# Interface mutations in a minibinder against a Marivivens Tat pathway signal protein

The binder covers a surface made mostly of loops on the target, a Tat pathway signal protein from Marivivens. One loop presents histidine, methionine, proline and asparagine in a row. Neighbouring loops add tyrosines and arginines, and a helical stretch supplies a tryptophan and another histidine.

Target sequence: MKFLTPALVATTALIAPSFASAAQVTLTTHMRNYGGEDAYLGYYLTDASGQYVRHLWIASGKSRWWDHLSGWYAGTGGSSSEISGLSGASLGSGRTREITVDVEDALINAGYQIRVDVAVEHMPNSHAEIIVPLDDANKGQSVPGRGYIATFTFDM

Starting binder, a helical protein of 63 residues: QEYNLTDEQLLKLAIEVFKENFGDDEEELKKFMKNFKKNKDFFYYFFLNSYGDDEELFDRVKQ

In silico complex, binder last:
Amino acid sequence: MKFLTPALVATTALIAPSFASAAQVTLTTHMRNYGGEDAYLGYYLTDASGQYVRHLWIASGKSRWWDHLSGWYAGTGGSSSEISGLSGASLGSGRTREITVDVEDALINAGYQIRVDVAVEHMPNSHAEIIVPLDDANKGQSVPGRGYIATFTFDM
Amino acid sequence: QEYNLTDEQLLKLAIEVFKENFGDDEEELKKFMKNFKKNKDFFYYFFLNSYGDDEELFDRVKQ
């Protein structure tokens, strides 16, 4: 005879199928016409206090400047195992780019934040220029960056 | 927060921000200052948005 307890329901099948339950999150970045070199962007997740959780994407032409993406670099350390397959070219002044990444369902609507660091060679670093909660209330909402980013939007 | 900076005060602010981002690398300073002089309006916008709450920094550049 089977016991009916809340803990039993949680342990049997509901959670055990880590079905790679992930949502595709689209990150759209429109750069301001700041008039400099192509920007390096580090996209990452933090908890609500700003503590690094995981890498999302790195838009970069050279690893030499990665430590200028201070929040992103403090979390990843530039680790190739974390970054591999989640990287692309730097993003030019005035350009728009859309990237798609998989994010675990457990991180969505759960108090985590998308953060974006921006660096441009020979120009000031912009730590956490974007901070936006990863939730249904914020999806589809264009937010301005304080420096290099004109608008940032995520969708899922 | 909004500040009314003279050109001299804005230059002093740019040097403070440079040191924070790049230390005292003289070759990098030349390139940074080239961008600053070319894009003063953008740099002022950036400094206000990124450092505008740092009253001590702005007090130092106004001295």

All structures and outcomes here are computed predictions, not laboratory measurements. Each trial is compared with the current lead, which is initially the starting binder.

## The first and second helices

Trial 1 changes binder Glu20 to Arg in the first helix, and this form is predicted to grip the target about as tightly as the lead. Neither side chain holds a lasting contact with the target, which probably explains why the charge reversal is tolerated. The mutation is not kept.

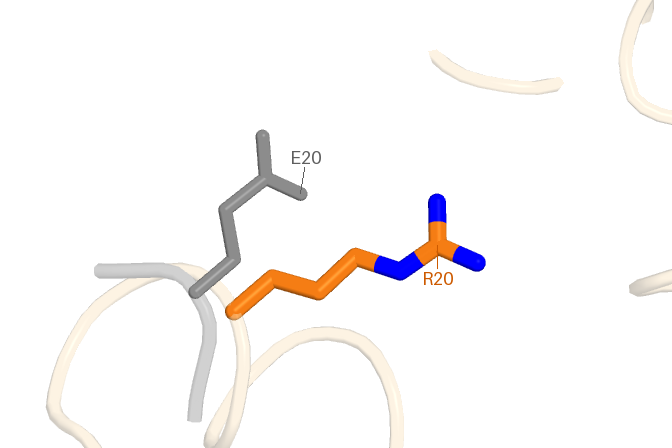
Glu20 to Arg, with the old side chain gray and the new one orange; target residues, blue in close-ups, are too distant to appear here. The close-ups each come from a single predicted structure, whose polar contacts are dashed; the text goes by what most predictions agree on, which may be fewer bonds.

In trial 2, the model indicates that Glu28 to Arg, in the binder's second helix, lowers affinity. Glutamate lies against target His122 and hydrogen-bonds to it, whereas arginine only grazes target Trp65, His68 and His122. Binder Asn21 and Phe22 also lose contacts, and the lead is unchanged.

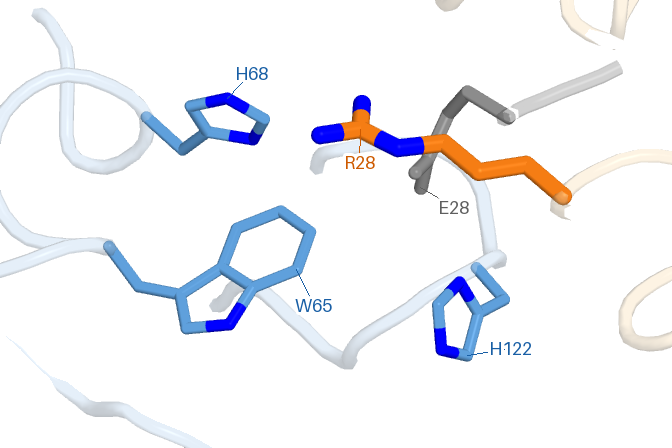
Binder Glu28 to Arg, with target Trp65, His68 and His122.

## The third helix and its neighbours

Trial 3 modifies the binder's third helix through Phe42 to Ile, and predicted affinity falls sharply. The phenylalanine ring sits among target Tyr34, Met123, Gly147 and Tyr148, bridging separate loops. With isoleucine, the model cannot place the binder reliably, suggesting that a branched hydrophobic group is no substitute for the broad ring.

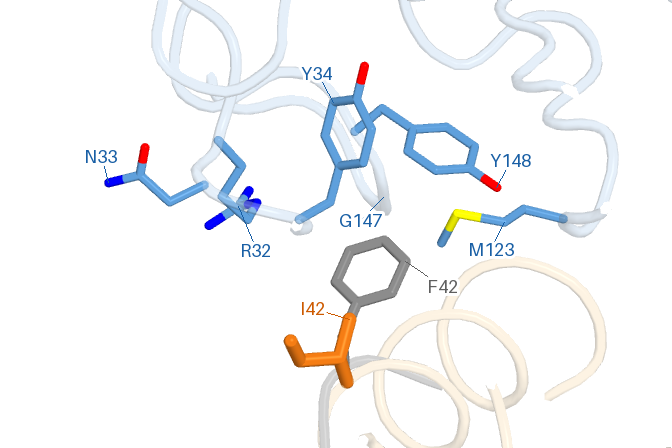
Binder Phe42 to Ile, overlaid on the lead's pose, with target Tyr34, Met123, Gly147 and Tyr148.

Trial 4 pairs Phe42 to Val with Asn49 to Phe, and the computed outcome for target engagement is a large loss. In the lead, binder Asn49 rests against target Arg146 and hydrogen-bonds to its backbone. The variant has no dependable binding arrangement. Losing the ring at position 42 could suffice, but the two effects are not separated.

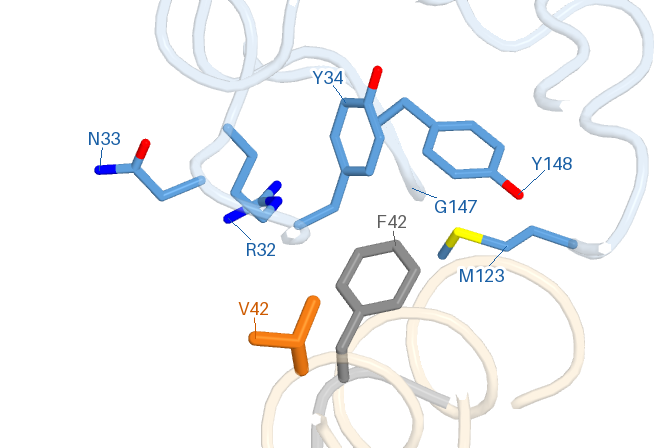
Binder Phe42 to Val, with target Tyr34, Met123, Gly147 and Tyr148.

Trial 5 combines Glu28 to Arg with Tyr45 to Glu, giving a form predicted to grip far less tightly. Binder Tyr45 leans on target Arg32 and hydrogen-bonds to it, and glutamate substitutes a salt bridge. Binder Arg28 again lacks the bond to target His122, and binder Asn35 loses its bond to that residue's backbone. The loss exceeds that of Glu28 to Arg alone, so the second mutation appears to add a cost in this combination.

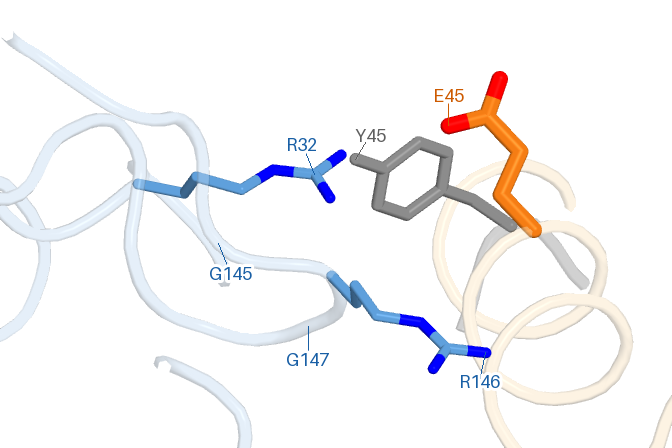
Binder Tyr45 to Glu, with target Arg32, Gly145, Arg146 and Gly147.

In trial 6, Glu28 to Gln with Phe42 to Leu greatly lowers modelled affinity. Glutamine removes a charge beside target His122, and leucine removes the ring beside target Tyr34 and Tyr148. The binder's placement becomes uncertain, as with the other aliphatic replacements of Phe42, although leucine is not tested alone. None of the mutations from trials 3 to 6 is carried forward.

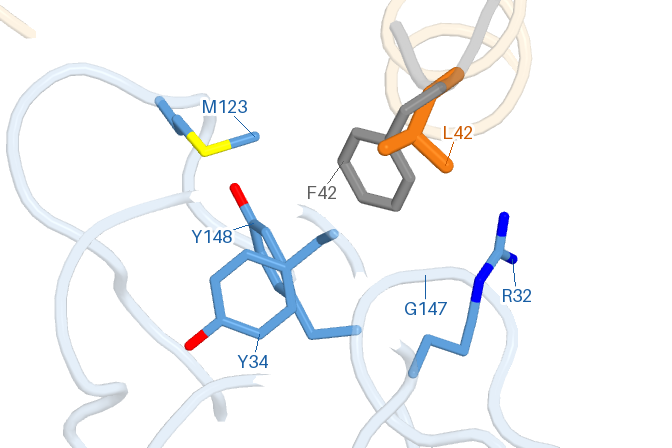
Binder Phe42 to Leu, with target Tyr34, Met123, Gly147 and Tyr148.

## Around target His122 and Asn125

Trial 7 alters the binder's second helix through Lys31 to Thr, and expected affinity falls. Threonine still touches target His122, but binder Asn21 loses part of its hold on target Asn125, and binder Phe22 leaves target His68. A short, beta-branched residue suits a helix poorly and may shift these neighbours. Lysine stays.

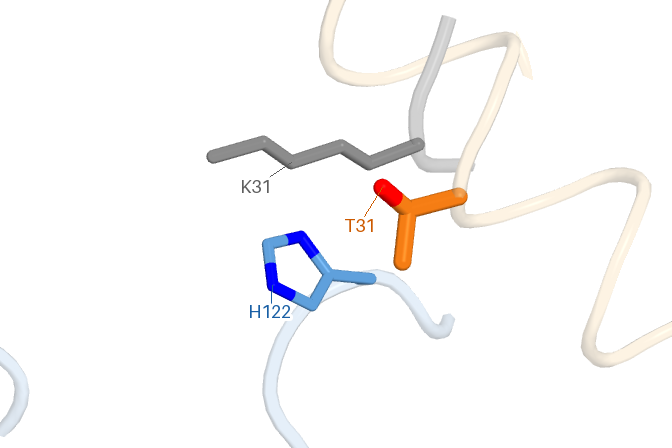
Binder Lys31 to Thr, with target His122.

In trial 8, the Asn21 to Glu form of the binder is predicted to grip about as tightly as the lead. Asparagine, in the first helix, contacts target Pro124 and hydrogen-bonds to both the backbone and side chain of target Asn125. Glutamate keeps only a side-chain bond, and some nearby packing disappears without evident cost. The lead stands.

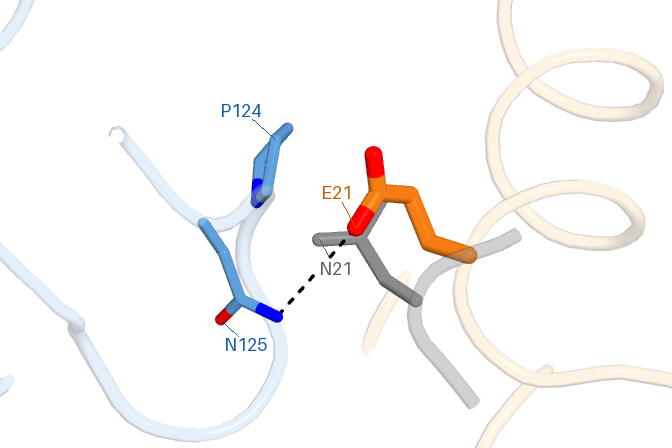
Binder Asn21 to Glu, with target Pro124 and Asn125.

Trial 9 tests Glu28 to Lys, which according to the model lowers affinity. Lysine makes no persistent target contact, so the hydrogen bond to target His122 is gone. Both long, positive replacements give up this bond, suggesting that the position is better served by an acceptor such as glutamate, which is retained.

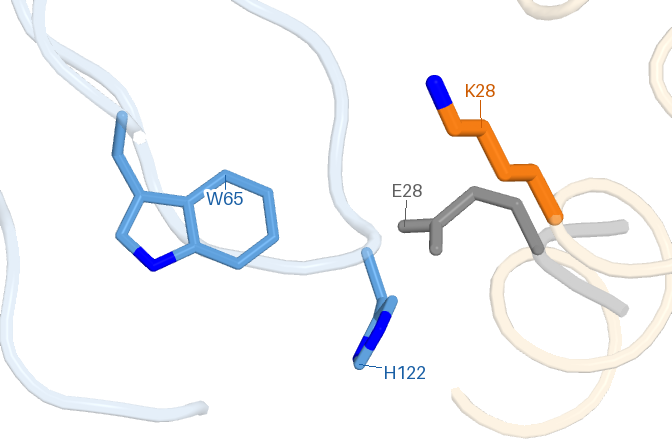
Binder Glu28 to Lys, with target Trp65 and His122.

## Around target Met123 and Pro124

Trial 10 changes Phe46 to Asn in the binder's third helix, and the predicted result is a large loss of engagement. Phenylalanine spans target Pro124, Ser126, Gly147 and Tyr148. A small polar amide presumably cannot cover that surface, and the model finds no convincing way to seat the variant.

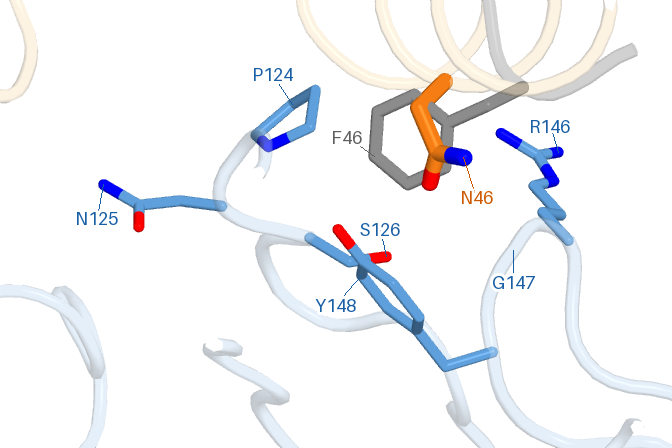
Binder Phe46 to Asn, with target Pro124, Ser126, Gly147 and Tyr148.

Trial 11 modifies the same helix through Phe43 to Gly, and computed affinity drops steeply. The original ring lies against target Met123 and Pro124, and without it the complex is poorly defined. Glycine removes the side chain and tends to loosen helices, so either effect could contribute.

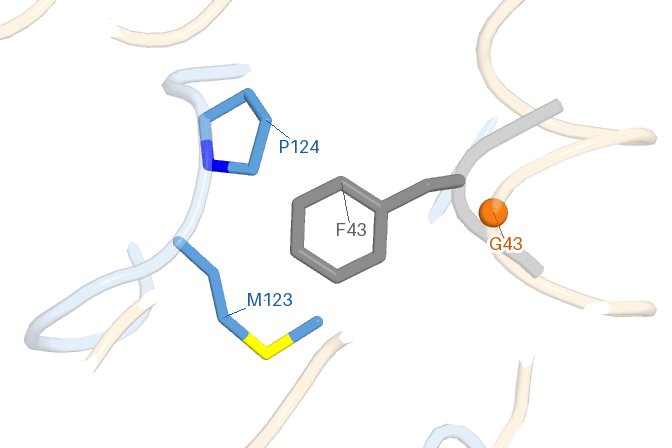
Binder Phe43 to Gly, with target Met123 and Pro124.

In trial 12, the modelled outcome of Phe32 to Leu with Phe43 to Met is a large loss of engagement. These binder rings meet target Met123 and Pro124 from the second and third helices. The replacements remain hydrophobic, yet no trustworthy complex emerges. Ring shape probably matters at one or both sites, and the starting binder remains the current lead.

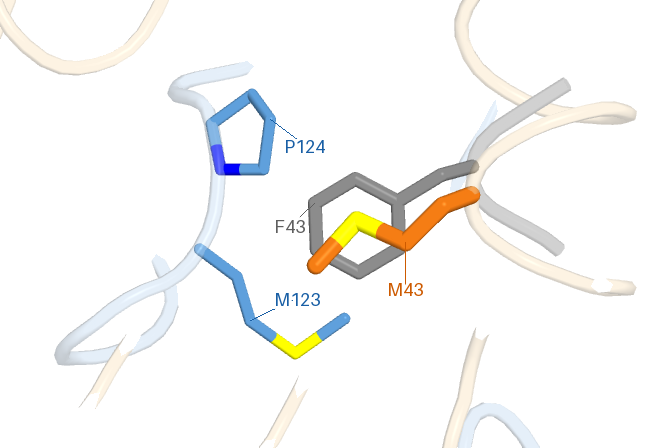
Binder Phe43 to Met, with target Met123 and Pro124.

## The first helix and the His122 to Asn125 loop

In trial 13, the Asn21 to Asp form of the binder is predicted to grip the target far more tightly. Aspartate stays against target Asn125 and keeps the backbone hydrogen bond, while giving up the side-chain bond and the contact with target Pro124. Binder Phe32 now reaches target His122 and binder Phe47 reaches target Pro124, although binder Glu28 no longer lies against His122.

A short carboxylate may be well placed to accept the backbone bond, which the longer glutamate of trial 8 does not make. The contacts do not fully explain the size of the gain. This variant becomes the current lead.

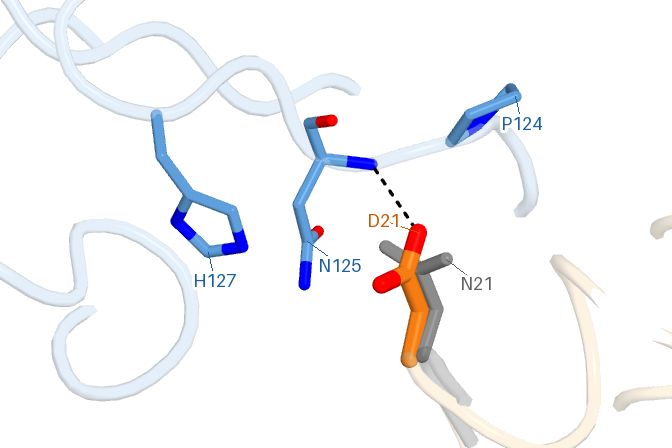
Binder Asn21 to Asp, with target Pro124, Asn125 and His127.

Trial 14 combines Phe22 to Tyr with Lys31 to Leu, and the model indicates a boost in affinity. Binder Tyr22 keeps the ring's contacts with target His68, His122 and Met123, adds target Trp65, and hydrogen-bonds to the backbone of His122 and Met123. Binder Leu31 touches His122, as lysine does. The new hydroxyl is a plausible contributor, but neither mutation is isolated. Both join Asp21 in the current lead.

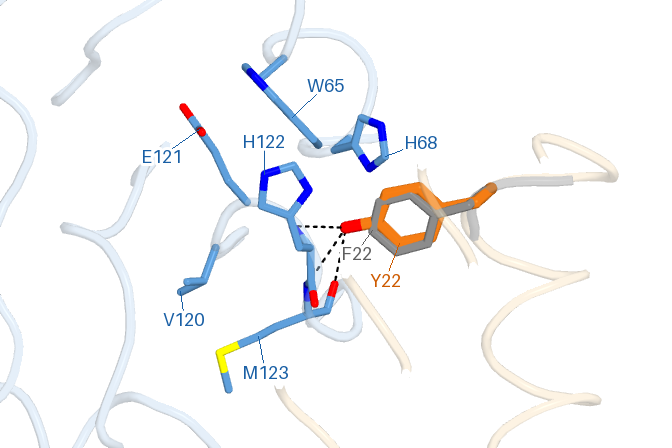
Binder Phe22 to Tyr, with target Trp65, His68, His122 and Met123.

## The tyrosines facing target Arg32 and His122

Trial 15 modifies the binder through Tyr45 to Glu alone, and predicted affinity holds steady. A salt bridge to target Arg32 replaces the tyrosine's packing and hydrogen bond, apparently an even exchange. The extra cost in trial 5 therefore seems to depend on the surrounding sequence. The lead keeps tyrosine.

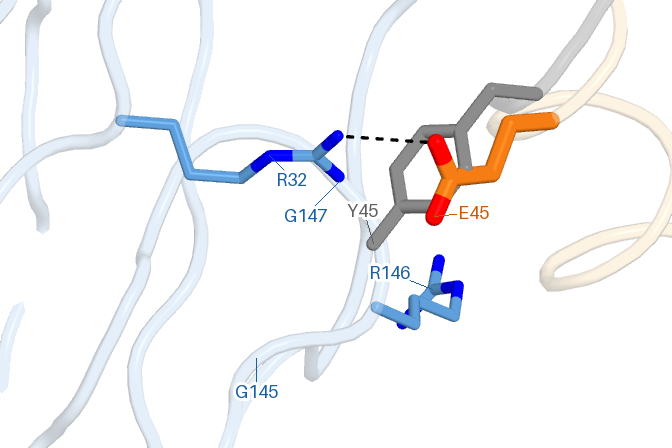
Binder Tyr45 to Glu, with target Arg32, Gly145, Arg146 and Gly147.

In trial 16, the computed outcome of Tyr22 to Val is a large loss of engagement. Valine maintains none of the ring's contacts or backbone hydrogen bonds. Binder Asp21 also lets go of target Asn125, and binder Phe46 of target Tyr148. New contacts elsewhere, including binder Phe18 with target Pro124, do not compensate. The ring probably helps seat the first helix, and it is retained.

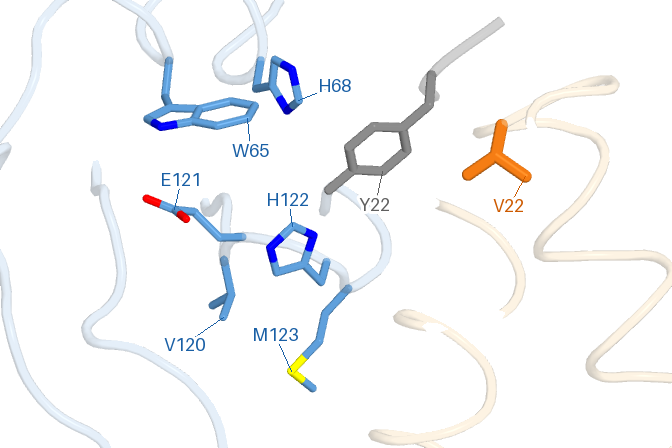
Binder Tyr22 to Val, with target Trp65, His68, His122 and Met123.

## The third helix and the segment beyond it

In trial 17, the Asn49 to Gly form of the binder is expected to grip about as tightly as the lead. Glycine only brushes target Arg146, losing asparagine's packing and its bond to the target backbone. Those interactions appear to contribute little, and the lead is unchanged.

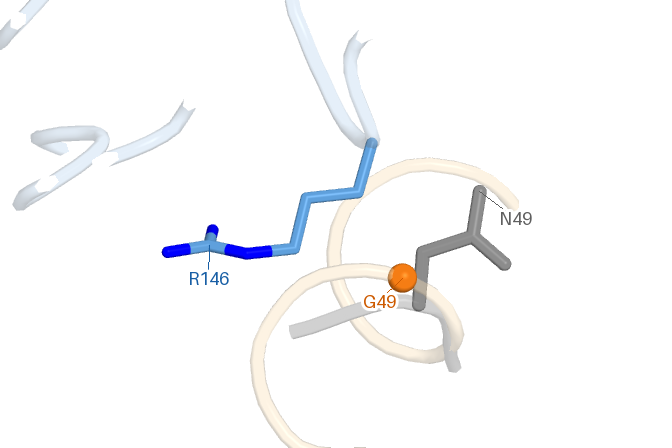
Binder Asn49 to Gly, with target Arg146.

Trial 18 tests Asp53 to Glu in a binder loop, which per the model leaves affinity essentially unaltered. The mutation preserves the charge, and neither residue consistently reaches the target. It is not adopted.

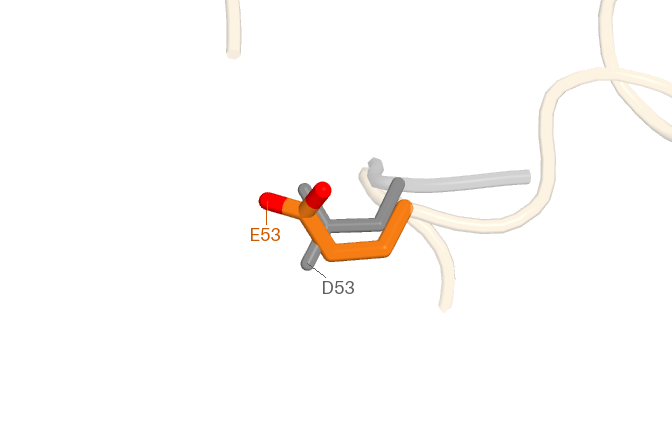
Binder Asp53 to Glu, with no target residue near enough to be drawn.

Trial 19 modifies the binder through Tyr45 to Glu and Asp59 to Lys, and predicted affinity stays level. Binder Glu45 again forms a salt bridge with target Arg32, while position 59, in the fourth helix, has no lasting target contact with either charge. Binder Tyr22 gains a bond to the backbone of target Val120, and binder Asn39 loses one to the backbone of target Tyr34. Neither mutation is kept.

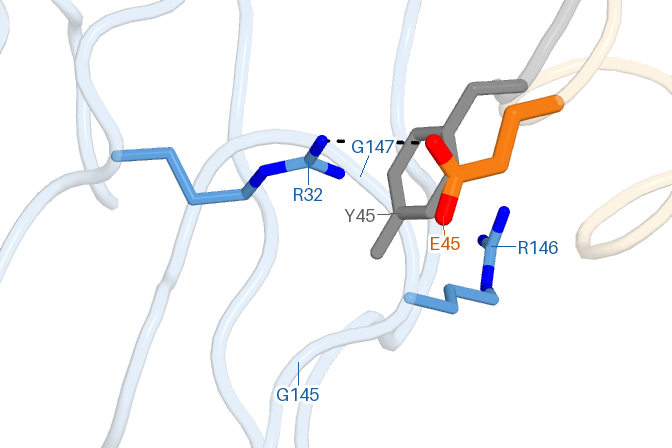
Binder Tyr45 to Glu, with target Arg32, Gly145, Arg146 and Gly147.

## The interface as a whole

The best design overall comes from trial 14. It carries Asn21 to Asp, Phe22 to Tyr and Lys31 to Leu, and is predicted to bind far better than the starting binder, with a confidently modelled interface.

Final sequence: QEYNLTDEQLLKLAIEVFKEDYGDDEEELKLFMKNFKKNKDFFYYFFLNSYGDDEELFDRVKQ

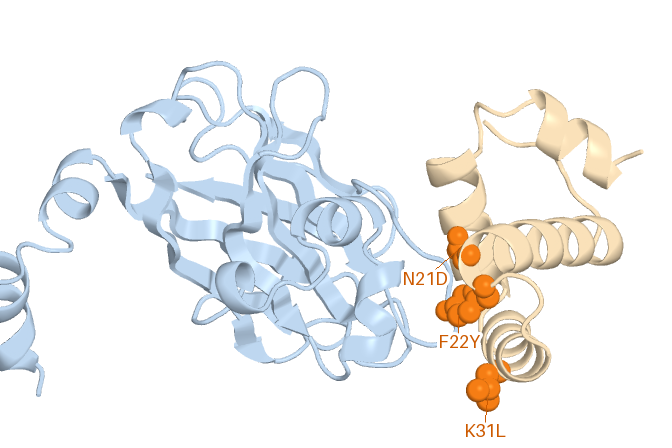
The final complex, with the target pale blue, the binder pale orange and the side chains that differ from the start as orange spheres.

The predictions favor a binder that surrounds target Met123 and Pro124 with aromatic rings. Binder Phe42 and Phe46 link this loop to target Gly147 and Tyr148, while binder Phe43 and Phe32 cover it further, although Phe32 is tested only in a pair. Binder position 22 also calls for a ring, and tyrosine there adds bonds to the target backbone. Its predicted benefit comes jointly with leucine at position 31.

Around this core, the predictions favor acidic residues of suitable reach: aspartate at binder position 21 for the backbone of target Asn125, and glutamate at position 28 for target His122. Binder positions 20, 49, 53 and 59 each tolerate a substitution, and position 45 accepts tyrosine or glutamate in the improved design. The changes to avoid are a positive residue at 28, threonine at 31 and, above all, non-aromatic replacements for the core rings, even hydrophobic ones.